# Minibinder variants against a putative signal transduction protein

The binder covers a mostly helical surface of a putative signal transduction protein from Betaproteobacteria, where alanine, isoleucine and leucine side chains form a nonpolar patch among charged and polar residues.

Target sequence: MAGQTPDSAPQEQQDLDRLAREIGIPPCPAILGRFSAEMHRPEPDMRKLADLIATDIALSAALLKLVNSPFYGLRTKATNPQQALSIIGLRAAANLVTGLILRHAFPASGSALMERFWEQSARIAAAALVTARRIRGIDLDEAHTYALFRDCGMPVMISKFGDYGHVIDRLEHVPGVQVMAVEQTDYQYSHARVGYALARGWLLPEPFCRAILYHHDFEKVATGRREVEPANRKLVAFGLLMEQIAAFRSGGGVCPDWESGEKFVLETLAITPEEIIAIAQEPELEAG

Starting binder, 63 residues: GVTEEEIQRLAEAMMRLAEEVGEIISEEKARSQASFLLSYFRPAGDTYEDTLEQVEHYFDQKR

Modelled complex:
Amino acid sequence: MAGQTPDSAPQEQQDLDRLAREIGIPPCPAILGRFSAEMHRPEPDMRKLADLIATDIALSAALLKLVNSPFYGLRTKATNPQQALSIIGLRAAANLVTGLILRHAFPASGSALMERFWEQSARIAAAALVTARRIRGIDLDEAHTYALFRDCGMPVMISKFGDYGHVIDRLEHVPGVQVMAVEQTDYQYSHARVGYALARGWLLPEPFCRAILYHHDFEKVATGRREVEPANRKLVAFGLLMEQIAAFRSGGGVCPDWESGEKFVLETLAITPEEIIAIAQEPELEAG
Amino acid sequence: GVTEEEIQRLAEAMMRLAEEVGEIISEEKARSQASFLLSYFRPAGDTYEDTLEQVEHYFDQKR
């Protein structure tokens, strides 16, 4: 019951539109608008949605690869987008496609910093899938989508500000809330706020949007100082976990946010430190 | 990770495969698609050949 929640208010939309122009947030890709329009019909046409995917080789191939991965454990592989949609369902497919479109919208070529960002993003996404298989309450499509979108403000900032590398360097050593304070000083907007604007403009479901906005506010979420829906709370906690799992699987140590966030993660996701270690030690799924 | 050589190789394969089914993909678009596919799946252990197989499958569906 958040009577002051700023959803769809005309002034909030104008503020988001202004932010998008100032920072250079790309407009919602047409395929997402078409997906949303079709998904809101009384009986969404699965073939039309599959045909939309099939017009793009990158989306088609990536969707099939993801759906056919060992993470989904399908008995019979999907051979085209229509089969993939039939197997995983339209809502899951829309989430997966949305995440793939984001990844494609910010190409890595020509920018070492963007390449570094996407390499880390891929490690986090892989960790998210491994983690989601082992815990309750997060579907694989949710995990994959959130892994790609949680920090989606950063590609925008990288594209806009030539000196953004210092922020990315700080995130390796400094709690995210402190990094956002630096961003407020240097750029007027944090990557969490920019990411929220992008996610809203790209028609992501509200749980993802709020979880993106608050992903460094987890202490306030944990103590009730920032009241959020259960779905938002779960995703915020999952984001901390997937990042820490990615670090462990890469031979790294404890992430800056983990010390203050661990208790929140364990309680919210109802997992133990022993389970986290087990997830971190799972073999990479064989791809070779 | 993903090398410029790999991106160019896959982009050229995409352009060739597209031509076989009567389509034309610009080099710029092919490279964008190749870069995305290679970089997205490499951390999960996918090789260049694994990614090429997915591209070949895509075009096989168009024949």

Binder helix 2 lays F36, L37, Y40 and F41 across a surface that includes target A58, A61, A62 and L100. Binder helices 1 and 3 meet target I57, and binder D46 forms a salt bridge with target K65. All structures and outcomes here are computed predictions, untested by experiment. Each mutant is made from the running best and compared with it.

## 1. F36D/Y58H

F36D/Y58H, applied to the starting design, is predicted to yield a far looser binder. Binder F36 lies against target A58, A62, L100, R103 and H104, while binder Y58 hydrogen-bonds to the backbone of target A54 and covers target D56, I57 and S60. The mutant cannot be placed reliably. A charge in the nonpolar patch is a plausible cost, but either change could be responsible.

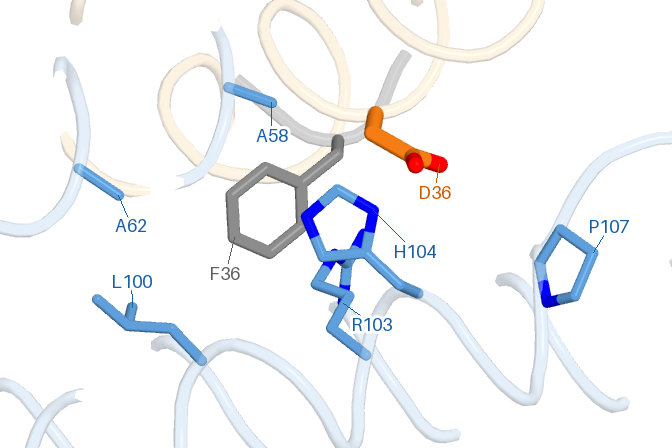
F36D near target A58, A62, L100, R103 and H104, with the old side chain gray, the new one orange and target residues blue. Each close-up shows one of several predicted models, with close polar atoms joined by dashes; the text counts only contacts that most of the models share.

## 2. F36N/P43F

With F36N/P43F, the binder is expected to bind less strongly. A small amide replaces the ring at 36, and a bulky ring replaces the proline beside target A122. The bound arrangement is too uncertain to read contacts from. Losing nonpolar surface at 36 may hurt, though the effects of the two changes cannot be separated.

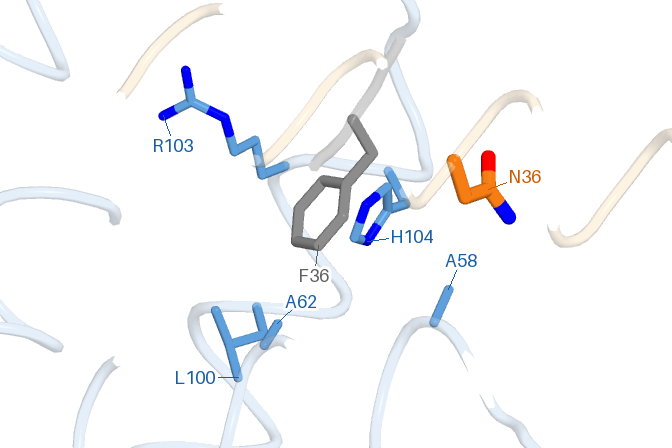
F36N with target A58, A62, L100, R103 and H104.

## 3. P43D

The P43D substitution greatly enhances predicted affinity, and this mutant becomes the running best. Binder D43 keeps the contact with target A122 and adds a salt bridge to target R103. Elsewhere, binder Y40 gains target A62, and binder F36 loses target L100. The charge pair may help, but so may simply removing a proline, which cannot donate a backbone hydrogen bond, from helix 2.

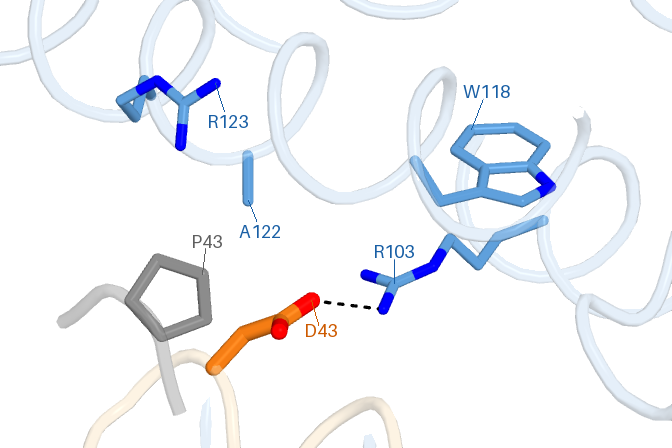
P43D beside target R103, W118, A122 and R123.

## 4. S35Y/H57Y

S35Y/H57Y yields a much looser binder in the prediction. Binder S35 only grazes target S109, whereas Y35 rests against target A108. Binder Y57 keeps the histidine's hydrogen bond to the target T79 backbone and leans on that residue. However, binder S32, Q33 and S39 lose their hydrogen bonds to target H104, A58 and R103, respectively, suggesting that added bulk disturbs the seating of helix 2.

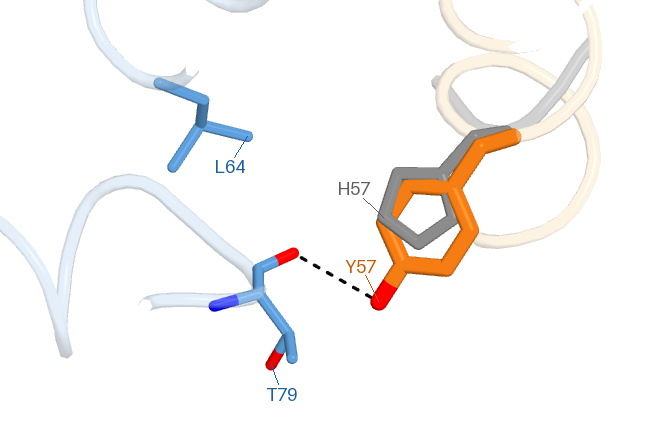
H57Y next to target L64 and T79.

## 5. L37F

If the binder carries L37F, it is predicted to bind far less strongly. Binder L37, in helix 2, sits against target A58 and A61, and the mutant has no dependable placement. Alanines let a partner helix approach closely, so there is probably too little room for a rigid ring.

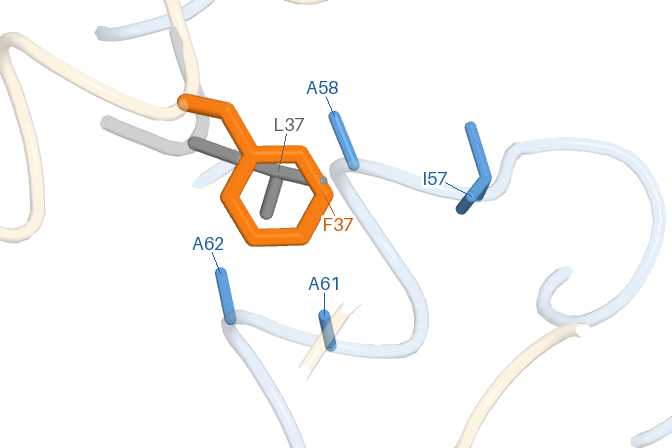
L37F facing target I57, A58, A61 and A62.

## 6. Q61N

The Q61N substitution is about neutral for predicted affinity and is not kept. Binder Q61, in helix 3, skims target T79 and N80, while the shorter asparagine hydrogen-bonds to the target T79 backbone. A bond at the interface edge may do little more than replace one to water.

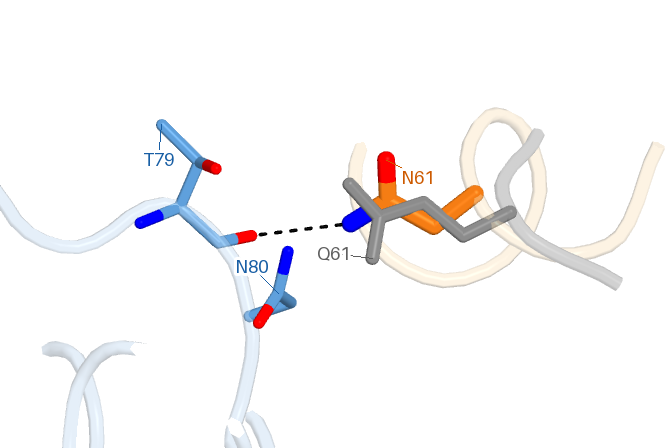
Q61N alongside target T79 and N80.

## 7. F36K

F36K, applied to the running best, is computed to yield a far looser binder. Lysine still reaches target A58 and H104 but gives up the ring's contacts with target A62 and R103. Binder S32 and S39 also lose hydrogen bonds to the target. This change isolates position 36 and suggests that it needs a broad nonpolar side chain, consistent with the mutants carrying aspartate or asparagine there.

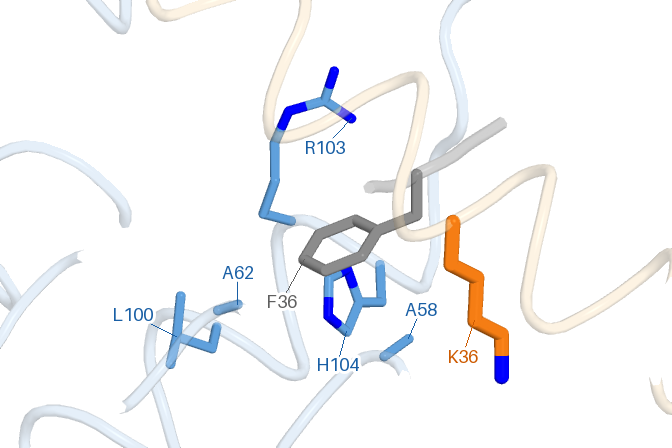
F36K among target A58, A62, L100, R103 and H104.

## 8. F41Y

Changed by F41Y, the binder is expected to bind less strongly. Both rings lie against target A61 and K65, and the tyrosine adds a hydrogen bond to the target A61 backbone. The contacts do not explain the decline, although stripping water from the hydroxyl may cost more than the bond repays.

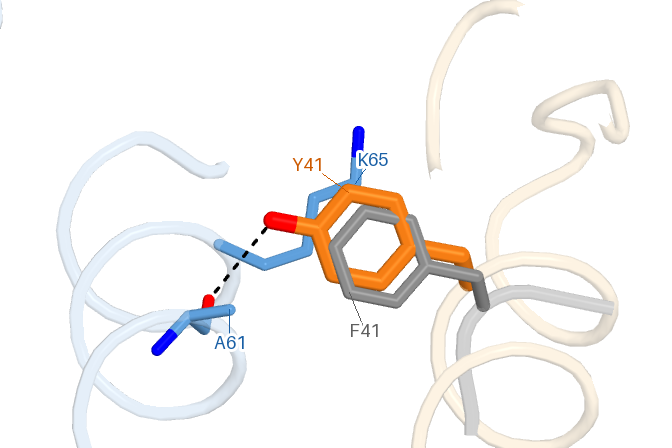
F41Y against target A61 and K65.

## 9. Q33M/F41P

The Q33M/F41P pair sharply reduces predicted affinity. Binder M33 touches target I57 and A58 but lacks glutamine's hydrogen bond to the target A58 backbone. Binder P41 stays by target K65 while exchanging target A61 for L66. The binder shifts, and its D43 loses the salt bridge to target R103. Proline may distort helix 2, but neither change is tested alone.

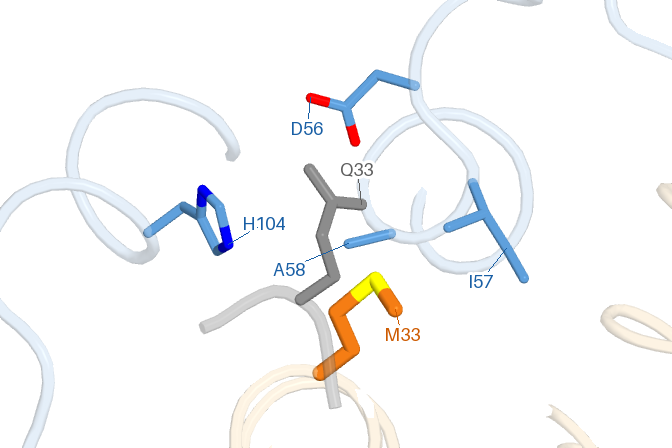
Q33M near target D56, I57, A58 and H104.

## 10. S35D/Y40F

S35D/Y40F is predicted to yield a tighter binder, and both changes join P43D in the running best. Binder D35 turns a marginal contact with target S109 into a hydrogen bond. Binder F40 retains the tyrosine's contacts with target A62, K65 and L100 and adds target L66, while binder F36 regains target L100. The gain could come from the polar bond, from a more nonpolar ring among leucines, or from both.

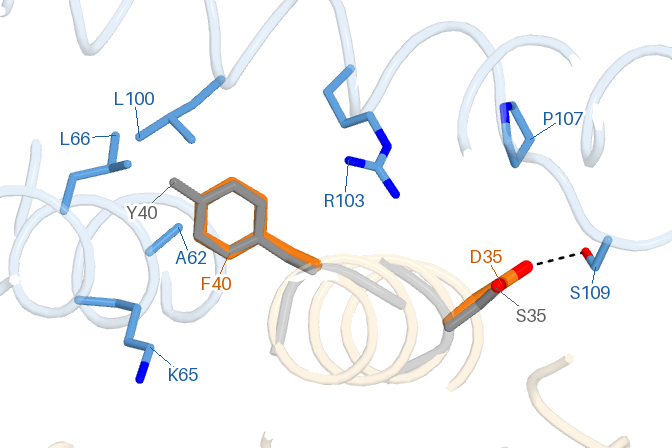
Y40F and S35D with target A62, K65, L66, L100 and S109.

## 11. Q33D

If Q33D is added, the binder is predicted to bind more strongly, and the change is carried forward. Binder D33 gives up the hydrogen bond to the target A58 backbone, touches target I57 as well as A58, and replaces binder S32 as a hydrogen-bond partner of target H104. Binder V55 also gains target I57. These gains apparently outweigh placing a carboxylate near the like charge of target D56.

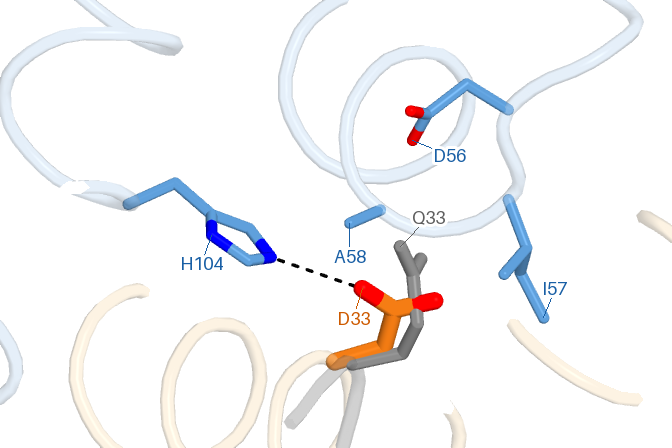
Q33D beside target D56, I57, A58 and H104.

## 12. D43H/F59Y

The D43H/F59Y pair is roughly neutral for modelled affinity and is set aside. Binder H43 loses the salt bridge to target R103 but lies against target W118, E119 and A122. Binder Y59 keeps little of the phenylalanine's contact with target I57. New packing may offset these losses, or the salt bridge may matter less than the absence of proline at 43.

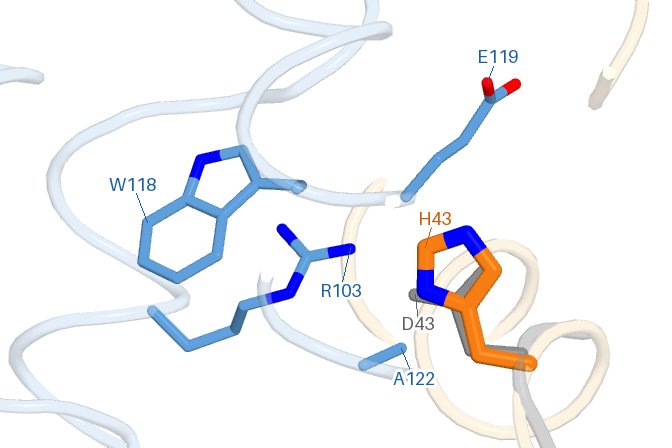
D43H near target R103, W118, E119 and A122.

## 13. Y58N

Y58N is predicted to yield a binder about equivalent to the running best, so tyrosine stays. Asparagine loses the hydrogen bond to the target A54 backbone and the contact with target D56, but keeps target I57 and S60 and adds A61. Binder Q54 and K62 now reach target A61 and I57, respectively, perhaps compensating for the missing ring.

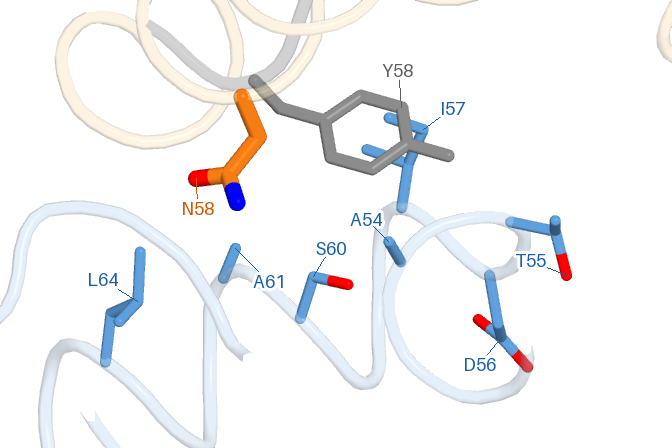
Y58N with target A54, D56, I57, S60 and A61.

## 14. M14V

With M14V, the binder is expected to bind about as strongly, and the change is not kept. Binder M14 extends from helix 1 to target I57, which the shorter valine scarcely reaches. That contact seems dispensable, possibly because binder helix 3 also covers the isoleucine.

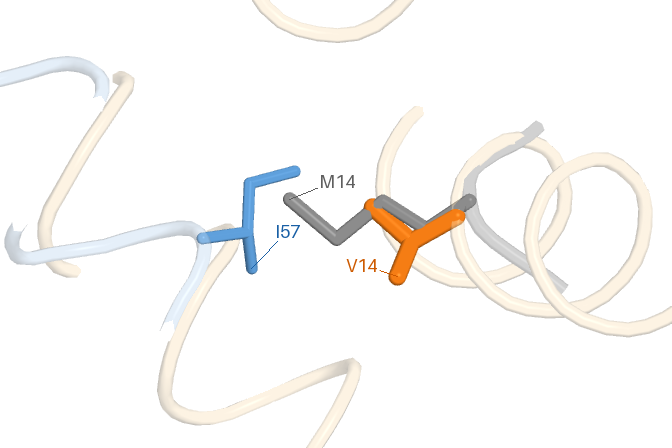
M14V opposite target I57.

## 15. Q61L

The Q61L substitution leaves predicted affinity about level, and the running best stands. Leucine settles against target N80, which glutamine only brushes, while binder F36 loses target L100. With asparagine and leucine both neutral, binder position 61 appears to contribute little.

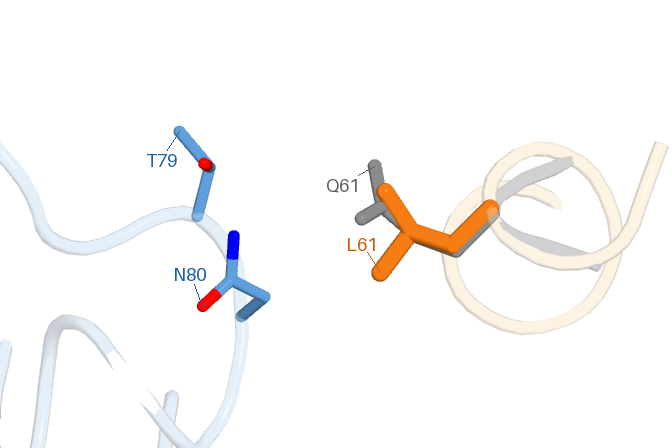
Q61L next to target T79 and N80.

## 16. F40L

F40L yields a binder computed to be on a par with the running best, and phenylalanine is retained. Leucine keeps target A62 but no longer reaches target K65, L66 or L100, while binder L37 gains target A62. The lost contacts would suggest a penalty, so small adjustments nearby may make up for the smaller side chain.

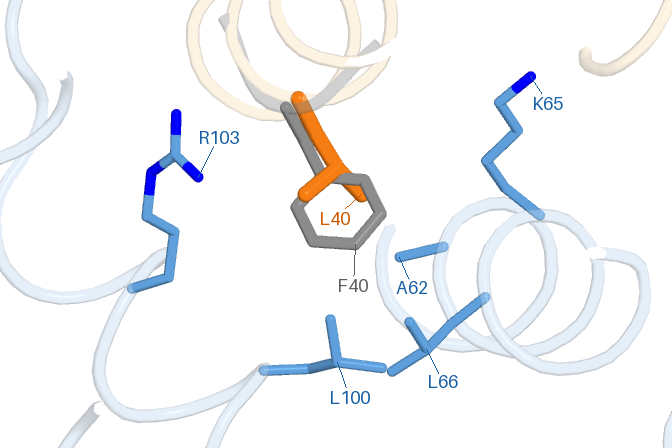
F40L among target A62, K65, L66, L100 and R103.

## 17. M14Q

If the binder carries M14Q, it is predicted to bind about as strongly, and the change is not adopted. Glutamine, similar in length to methionine, still touches target I57. Together with the valine mutant, this suggests that binder position 14 is fairly indifferent to both size and polarity.

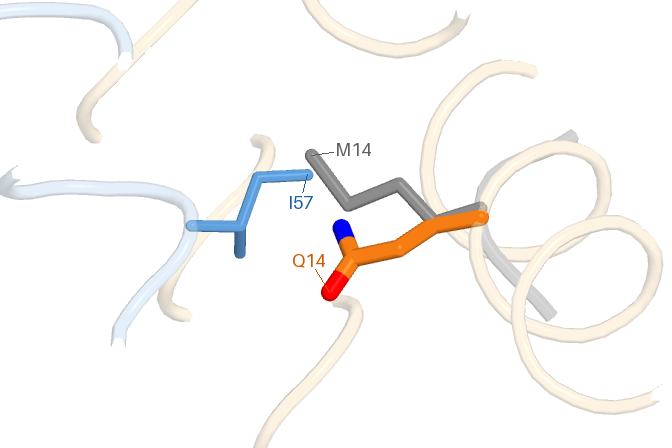
M14Q beside target I57.

## The final design

The best design overall is mutant 11, which carries Q33D/S35D/Y40F/P43D relative to the start. It is predicted to bind far more strongly than the starting design, and its interface is modelled with confidence.

Final sequence: GVTEEEIQRLAEAMMRLAEEVGEIISEEKARSDADFLLSFFRDAGDTYEDTLEQVEHYFDQKR

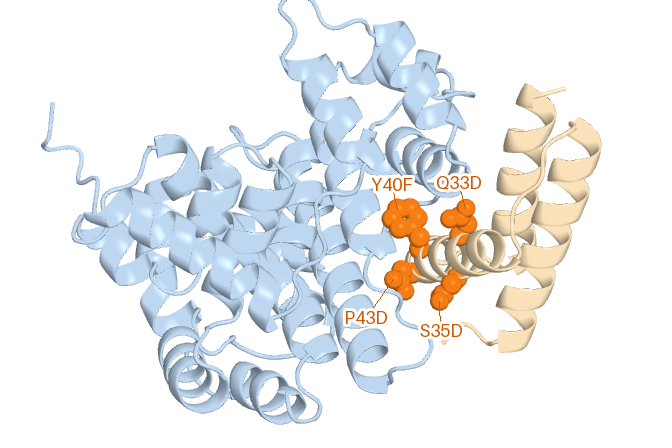
The whole final complex, with the target pale blue, the binder pale orange and the side chains that differ from the start as orange spheres.

## What this target wants from a binder

The predictions favor a nonpolar face on binder helix 2, fitted to target A58, A61, A62 and L100. They prefer phenylalanine at binder positions 36 and 41 and leucine at 37, while either phenylalanine or leucine serves at 40.

Around that face, they favor aspartate at binder position 33, bonding to target H104, and at 43, pairing with target R103, although histidine at 43 is tolerated alongside F59Y. Binder D35, which bonds to target S109, is favored together with Y40F. Binder positions 14, 58 and 61 accept the single changes tried, with no clear gain or loss.

The predictions argue against lysine, and probably other polar side chains, at binder position 36, a bulky ring at 37, a hydroxyl on the ring at 41, and proline at 43. S35Y/H57Y and Q33M/F41P are disfavored as pairs. An extra hydrogen bond does not by itself raise predicted affinity, and the favored designs add their polar contacts while keeping the nonpolar face of helix 2 in place.